Interviewer: The target is glutaredoxin 1 from Faunimonas pinastri: MANFRVYGFETCPFCKRALNMLLLDGATIDYVKLPTLEERTAWMDERGFVDGDRTFPKVYLVDKEQEVLIGGSDALELYLHTQRAIDEQIAA

The starting binder is an antibody Fv: VH: EVQLQQFGAELVKPGASVKISCKASGYSFTSFPMDWVKQSHGKSLEWIGDIAPLNDRTVYNQKFKGKATLTVDKSSSTAYMELRSLTSEDTAIYYCARSYGMIFLHWGQGTSVTVSS VL: DIVMTQSPSSLSVSAGEKVTMSCKSSQSLPDLFDGLFFYAWYQQKPGQPPKLLISGFEDQLSGVPDRFTGSGSGTDFTLTISSVQAEDLAVYYCQNYYRYRYTFGAGTKLELK

Modelled complex:
């Protein structure tokens, strides 16, 4: 059972896309909403995102207490493909 | 503007192989999987499989394992599908398509493969 | 694999009529964010590749006329054309996805009288 954490906000189209891809993949999701610009800005500053990387969603793979950044919705799609390909290679 | 360029038609004999191409432009080729879809008799669509150009990993529909082999050339942003041991059942139009959120947003024009003696 | 059963196989209607076609999945699919369900509809005109028309989680696609609407829940999904025009002559395919498997319906051919 994979665990993912998605940081985003309700009006974010790419956040919706990331959530839906994870739901279609049967993943367990922790959706952390940052509804105001002030909250999003503070969150980005705390995590050190700069310039072009100050976008949402931010999708993390969660392992116990650790978060590993996957990226935005495009990076997530490629990650899920790669994991599926690996899983099917092992099962063969 | 995303474009997936496929070429024309292939007439091949039973038992032979064919390799068809799909040249991508207008997006980062390594950022998205490339999918292949078969359309027999102009009616049904069947997903064949896909390939992630970044790492060459593939996922195949079980029906097409052993029939189709997917590869890419990152330097030319071109995806390839090889079909082997051709029979009349392989006569179809073959599309490349780019995945985007589990749907196929962009499609090539298709390559018609006809298997006849 | 999920089987997508599409009905009817063909429709013959006059321009200006409202049409509805349906697609049924063999398994109930996971709910999406905000209670939506995954579906996708493709339009294929003669001699052309399929074109994505409507998706259950992509609200509006560029170049799609407003007369096309999709809906669905559980296993039942529909495509509605509110007022059919001559340019809508095509075969329409539904598509589903689950656990990295893509499946298509057999198509509904729309013909004009």
């Amino acid at each position: 059972m994979a665990n993912f954490r998605v940081y985003g906000f309700e009006t974010c189209p790419f956040c919706k896309r990331a959530l839906n891809m994870l739901l279609l993949d049967g993943a367990t999701i922790d959706y952390v909403k940052l509804p105001t610009l002030e909250e999003r800005t503070a969150w980005m500053d705390e995590r050190g995102f700069v310039d072009g990387d100050r976008t949402f969603p931010k999708v993390y793979l969660v392992d116990k207490e650790q978060e590993v950044l996957i990226g935005g919705s495009d990076a997530l799609e490629l990650y899920l493909h790669t994991q599926r390909a690996i899983d099917e290679q092992i099962a063969a | 503007e995303v474009q997936l360029q496929q070429f024309g038609a292939e007439l091949v004999k039973p038992g032979a192989s064919v390799k068809i191409s799909c040249k991508a432009s207008g997006y980062s080729f390594t950022s998205f999987p490339m999918d292949w879809v078969k359309q027999s008799h102009g009616k049904s669509l069947e997903w064949i499989g896909d390939i992630a150009p970044l790492n060459d990993r593939t996922v195949y529909n079980q029906k097409f394992k052993g029939k189709a082999t997917l590869t890419v050339d990152k330097s030319s942003s071109t995806a390839y599908m090889e079909l082997r041991s051709l029979t009349s059942e392989d006569t179809a139009i073959y599309y490349c398509a780019r995945s985007y959120g589990m749907i196929f947003l962009h499609w090539g024009q298709g390559t018609s493969v006809t298997v006849s003696s | 694999d999920i089987v997508m059963t599409q009905s009817p196989s063909s429709l013959s209607v006059s321009a200006g009529e409202k049409v509805t076609m349906s697609c049924k999945s063999s398994q109930s699919l996971p709910d999406l964010f905000d209670g939506l369900f995954f579906y996708a509809w493709y339009q294929q005109k003669p001699g052309q590749p399929p074109k994505l028309l409507i998706s259950g989680f992509e609200d509006q696609l560029s170049g799609v006329p407003d007369r096309f609407t999709g809906s669905g829940s559980g296993t039942d999904f529909t495509l509605t054309i509110s007022s059919v025009q001559a340019e809508d002559l095509a075969v329409y395919y539904c598509q589903n996805y689950y656990r990295y498997r893509y499946t298509f319906g057999a198509g509904t051919k729309l013909e004009l009288k």

Where do they meet?

Designer: Mostly on the target's helices, at K16 to D25 and S73 to E88. Binder residues carry HC or LC for heavy or light chain, numbered sequentially along each. Every structure and binding effect here is computed, not measured. Each step is compared with the baseline, the best design so far.

Interviewer: HC V59 rests against target H81, R84 and A85. Does HC V59H cost us anything in binding?

Designer: Yes, predicted binding falls. No reliable pose emerges, but a polar ring may fit this spot less well than an aliphatic side chain. Valine stays.

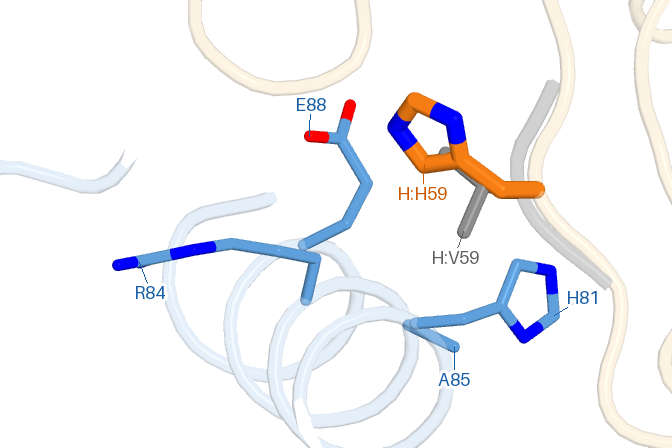
HC V59H beside target H81, R84, A85 and E88, with the old side chain gray, the new one orange and target residues blue. Each close-up shows one of several predicted models, with close polar atoms joined by dashes; the text follows the consensus of the predictions, so the two can differ.

Interviewer: HC R57 touches target A85 and I86 and hydrogen-bonds to Q89, while LC R99 sits near the like-charged target R84. Would HC R57V with LC R99E disrupt binding?

Designer: Yes, severely, in the prediction, so both are dropped. Reversing the charge looks sensible on paper, but the pose is too uncertain to show what fails.

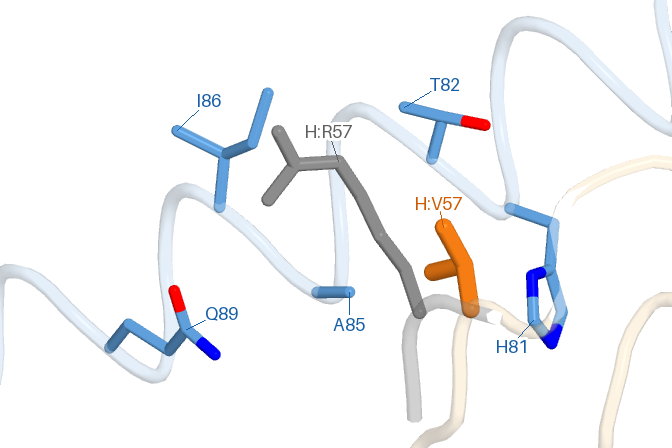
HC R57V with target A85, I86 and Q89.

Interviewer: HC S31 grazes target D74 and L78, HC A52 lies against target H81, and LC G35 has no stable contact. Is binding worse or better with HC S31N, HC A52N and LC G35V?

Designer: Far worse, as modelled, and the starting design stands. Without a dependable pose, I cannot single out a cause.

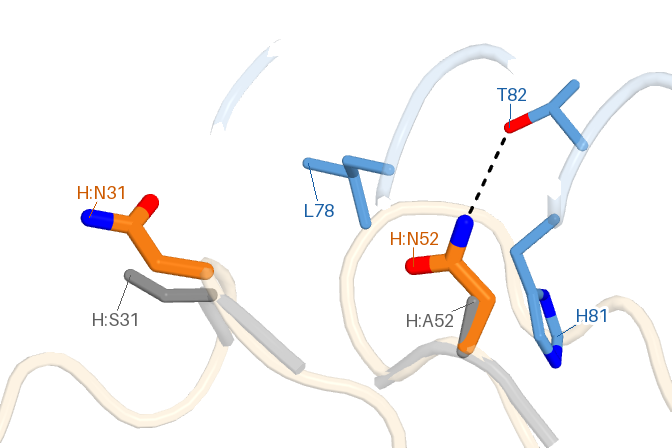
HC A52N and HC S31N with target L78, H81 and T82.

Interviewer: Back to HC R57, beside target A85, I86 and Q89, along with HC I103, which has no steady partner. Is HC R57L plus HC I103E an upgrade?

Designer: Yes, a predicted upgrade, and both enter the baseline. HC L57 keeps the contacts with target A85 and I86, while HC E103 finds no consistent partner. Elsewhere, LC Y97 hydrogen-bonds to target D25, and target L24 gains packing from LC Y98 and a backbone hydrogen bond with LC R99. The light chain may be seating better, though neither substitution can be credited alone.

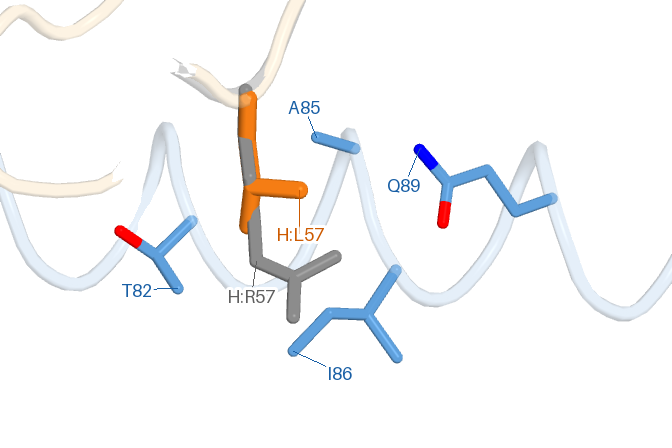
HC R57L with target T82, A85, I86 and Q89.

Interviewer: HC L57 now covers target A85 and I86. HC Y100 leans on target R17, and its backbone bonds to E77. Does the variant with HC L57K and HC Y100Q bind more tightly?

Designer: No, computed binding is essentially unchanged, and neither is kept. The lysine retains target A85, while the glutamine only brushes the target. That suggests the tyrosine ring is dispensable.

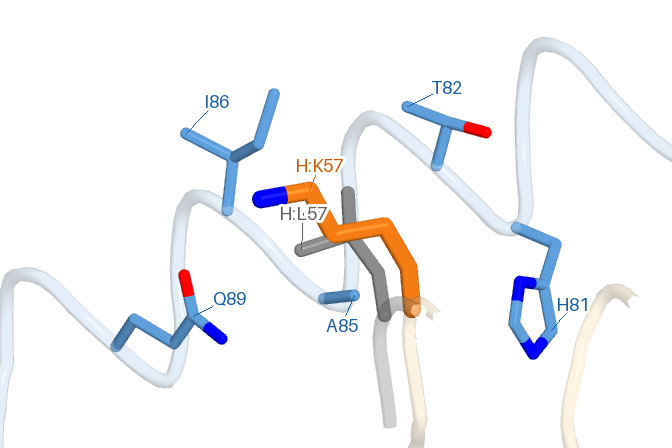
HC L57K with target A85, I86 and Q89.

Interviewer: HC G101 makes a backbone hydrogen bond to target E77. Can you tell me whether HC G101H improves or worsens binding?

Designer: It improves predicted binding and joins the baseline. Histidine keeps that bond, nestles against target F14, R17, M21 and S73, and hydrogen-bonds to R17 and D74, although HC Y100 loses its packing on R17. The ring probably fills space that glycine leaves empty, suiting both the greasy and polar groups around it.

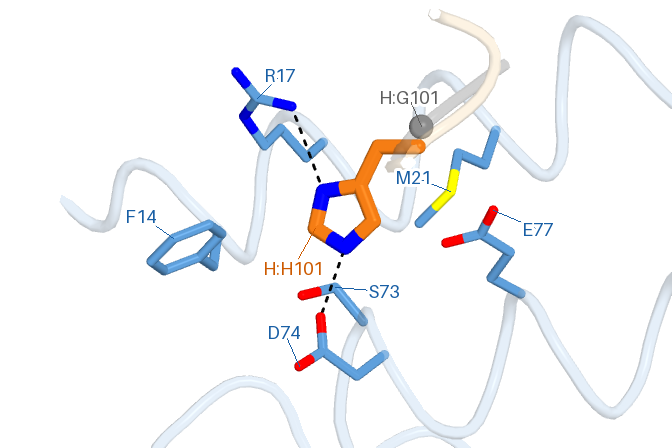
HC G101H among target F14, R17, M21, S73, D74 and E77.

Interviewer: HC M102 touches target M21. LC F33 meets target L19, N20 and Y31, and LC R99 meets target L24 and D25. Do HC M102G, LC F33Y and LC R99S cost us anything?

Designer: Yes, a large loss is predicted, so none is kept. The glycine and serine hardly reach the target, the tyrosine lies against target L19 and L23, and LC Y97 loses its bond to target D25. Removing methionine's hydrophobic bulk plausibly contributes.

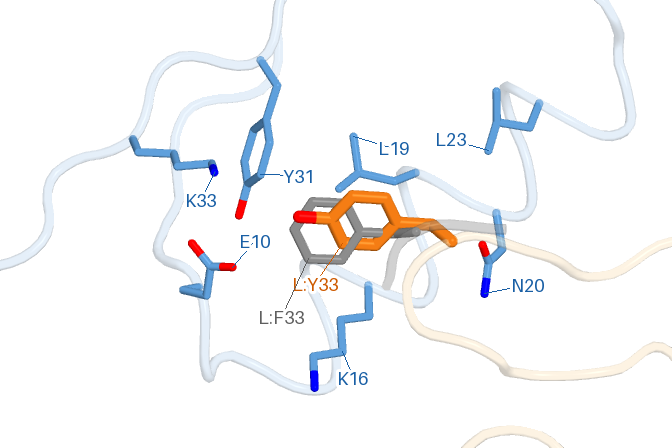
LC F33Y with target L19, N20, L23 and Y31.

Interviewer: HC P33 sits against target E77, L78 and H81, LC D59 has no lasting contact, and LC Y98 touches target L24. Would HC P33G, LC D59R and LC Y98F disrupt binding?

Designer: Yes, modelled binding is badly disrupted, and the baseline stays. There is no trustworthy pose. Glycine might remove packing and loosen its loop, but the other substitutions could also be responsible.

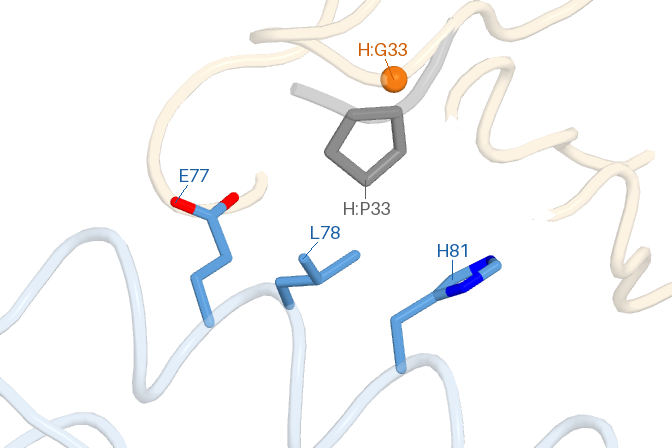
HC P33G with target E77, L78 and H81.

Interviewer: HC F32 rests on target D74. Is binding worse or better with HC F32H?

Designer: Neither; the prediction is about the same, so phenylalanine stays. Histidine only skims target D74, E77 and L78, and the bond from LC Y97 to target D25 disappears. Apparently neither that bond nor phenylalanine's packing is essential.

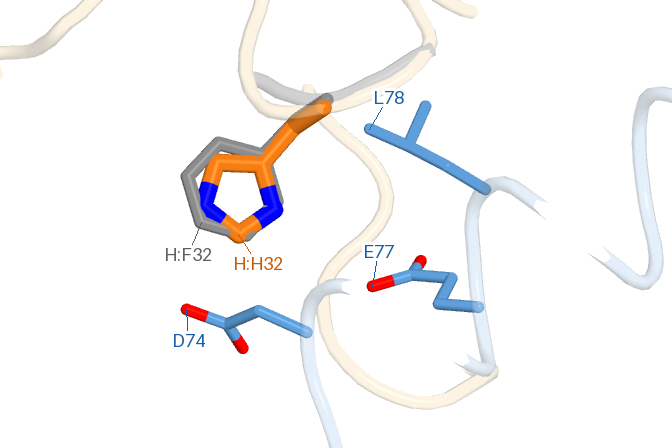
HC F32H with target D74, E77 and L78.

Interviewer: LC F33 still meets target L19, N20 and Y31, and LC R99 target L24 and D25. LC Y100 lies along target L80, H81 and R84, its backbone bonding to D25. Is combining LC F33Y, LC R99G and LC Y100L an upgrade?

Designer: No, a predicted downgrade, and it is discarded. LC Y33 adds a hydrogen bond to target E10, but the glycine loses contact and the leucine keeps only target R84. Those losses in the third LC binding loop probably outweigh the new bond.

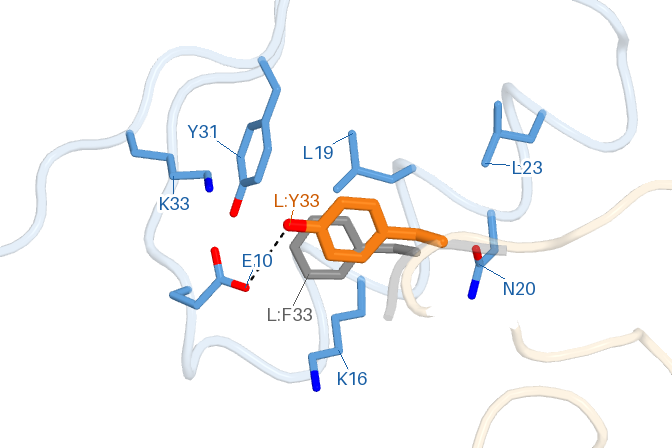
LC F33Y with target E10, L19, N20 and Y31.

Interviewer: HC T58 grazes target H81 and A85, LC D34 forms a salt bridge with target K16, and LC Y100 keeps those same partners. Do HC T58D, LC D34Y and LC Y100H tighten binding?

Designer: No, expected binding hardly moves, so the baseline holds. HC D58 stays peripheral, LC Y34 packs against target K16, and HC E103 gains a salt bridge with target R17. LC H100 retains target D25, H81 and R84, suggesting that another ring can stand in for tyrosine.

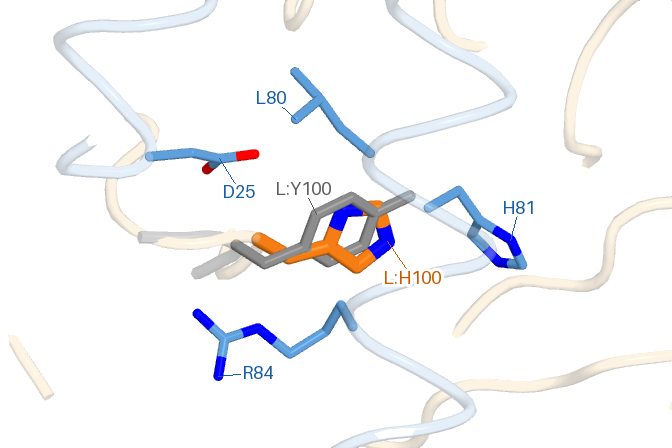
LC Y100H with target D25, L80, H81 and R84.

Interviewer: LC F37 makes no persistent target contact. Does LC F37N improve or worsen binding?

Designer: Neither; it looks neutral in the prediction and is not adopted. Asparagine makes no stable contact either, which probably explains it.

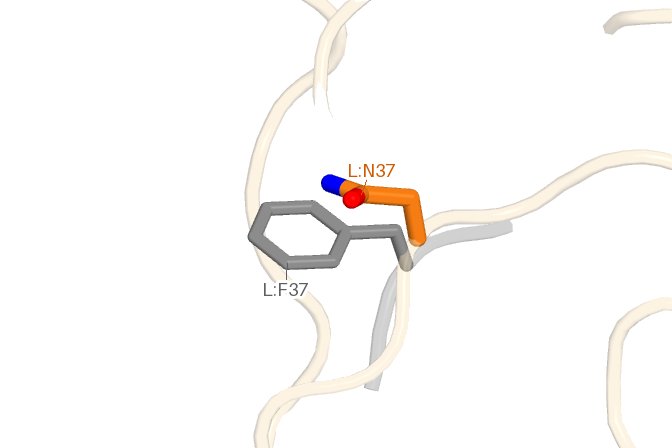
LC F37N, with no target residue near enough to draw.

Interviewer: LC Y97 presses against target L24 and hydrogen-bonds to D25. Does LC Y97N cost us anything?

Designer: Yes, predicted binding drops sharply, so tyrosine stays. Asparagine still touches target L24 but loses the bond, and LC L32 shifts from target L24 to L23. Since that bond also vanishes harmlessly with HC F32H, I infer that tyrosine's size and shape matter too.

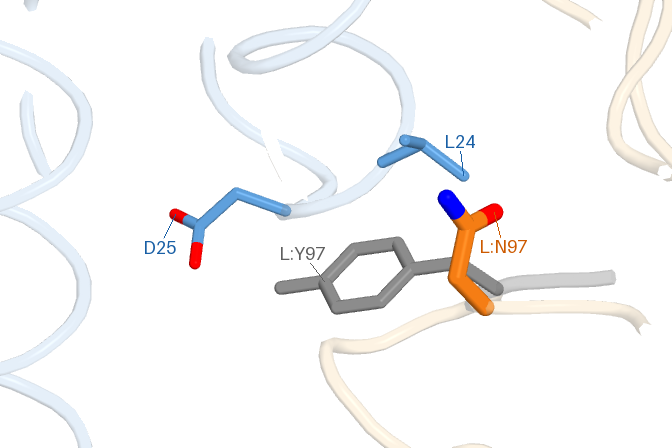
LC Y97N with target L24 and D25.

Interviewer: HC P33 contacts target E77, L78 and H81. HC Y100 now only brushes target F14, R17, D74 and E77, and LC F57 lies against target R17 and N20. Would HC P33L, HC Y100R and LC F57D disrupt binding?

Designer: No, they enhance modelled binding, and all enter the baseline. HC R100 forms a salt bridge with target D74, LC D57 forms one with target R17, and HC L33 keeps target L78 and H81. Some contacts fade, including the hydrogen bond from HC H101 to target R17. Charge pairing is a likely reason for the gain, though no substitution is isolated.

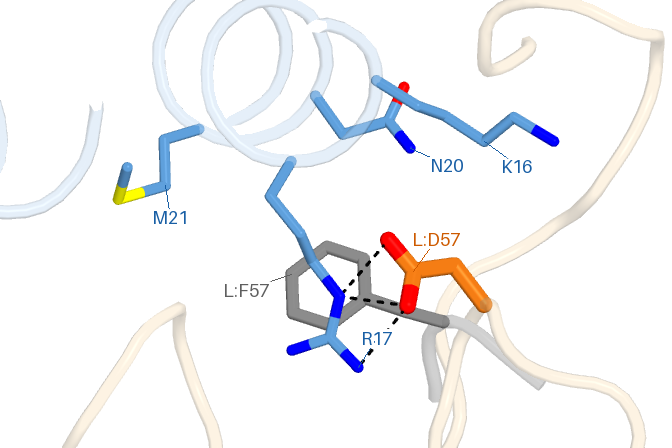
LC F57D with target K16, R17, N20 and M21.

Interviewer: HC A52 now scarcely reaches target H81, LC L29 has no steady partner, and LC F33 meets target L19, N20, L23 and Y31. Is binding worse or better with HC A52N, LC L29F and LC F33Y?

Designer: Neither, as computed, and none carries forward. LC Y33 reproduces phenylalanine's contacts and the other two remain marginal, which may explain the tie.

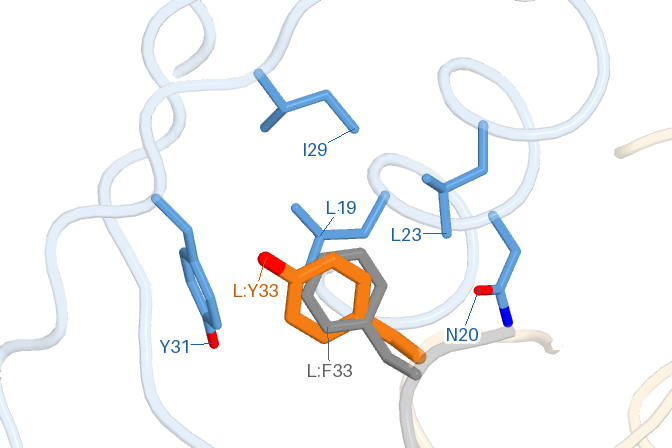
LC F33Y with target L19, N20, L23 and Y31.

Interviewer: In this baseline, HC F32 only skims target D74 and L78. Is HC F32H an upgrade here?

Designer: No, more of a predicted sidegrade, and it is left out. Histidine skims the same residues, so this position seems to contribute little.

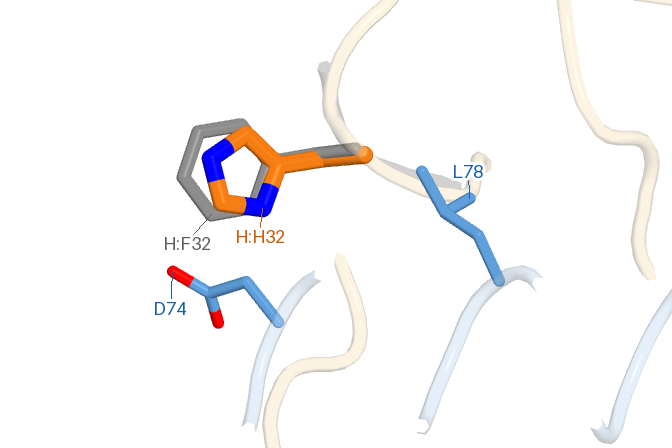
HC F32H with target D74 and L78.

Interviewer: HC S31 grazes target L78, HC V59 touches target H81, R84 and A85, and LC D57 pairs with target R17. Does the variant with HC S31N, HC V59L and LC D57N bind more tightly?

Designer: No, predicted binding is essentially unchanged, and the baseline stays. HC N31 remains marginal, HC L59 also reaches target E88, and LC N57 touches target R17 without a salt bridge. HC H101 regains its bond to that arginine, so the bridge may be either dispensable or compensated.

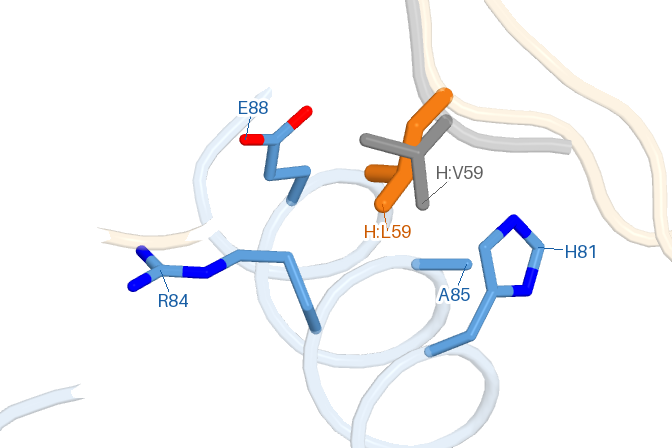
HC V59L with target H81, R84, A85 and E88.

Interviewer: Which design comes out best?

Designer: The one carrying HC P33L, R57L, Y100R, G101H and I103E, plus LC F57D. It has a confidently modelled interface and is predicted to bind far better than the start: VH: EVQLQQFGAELVKPGASVKISCKASGYSFTSFLMDWVKQSHGKSLEWIGDIAPLNDLTVYNQKFKGKATLTVDKSSSTAYMELRSLTSEDTAIYYCARSRHMEFLHWGQGTSVTVSS VL: DIVMTQSPSSLSVSAGEKVTMSCKSSQSLPDLFDGLFFYAWYQQKPGQPPKLLISGDEDQLSGVPDRFTGSGSGTDFTLTISSVQAEDLAVYYCQNYYRYRYTFGAGTKLELK

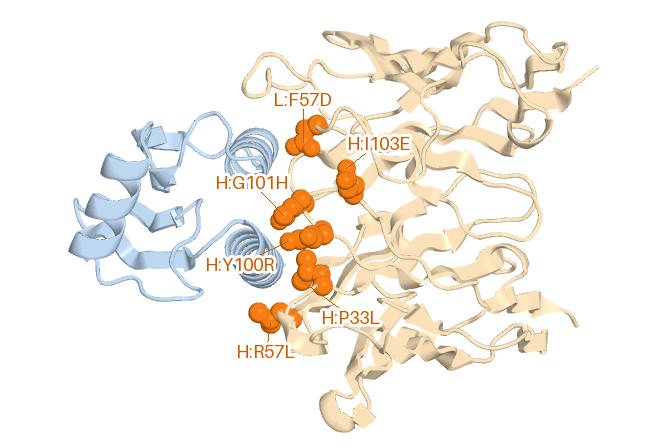
The final complex, with the target pale blue, the binder pale orange and the substituted side chains as orange spheres.

Interviewer: What does this target want from a binder?

Designer: The predictions favor histidine at HC 101, between target F14, R17, M21 and D74, and tyrosine at LC 97, against target L24 and D25. Single substitutions support both.

With less direct evidence, they favor complementary charges: HC R100 for target D74, and HC E103 and LC D57 for target R17. They also favor hydrophobic packing, from HC M102 on target M21 and L24, an aromatic ring at LC 33 beside target L19 and Y31, and aliphatic side chains at HC 33, 57 and 59 along target L78 to A85. A ring at LC 100 appears to suit target H81 and R84.

Avoid asparagine at LC 97 and histidine at HC 59. Be wary, too, of glycine at HC 33 or 102 and of replacing LC R99: each accompanies a predicted loss, though always alongside other substitutions.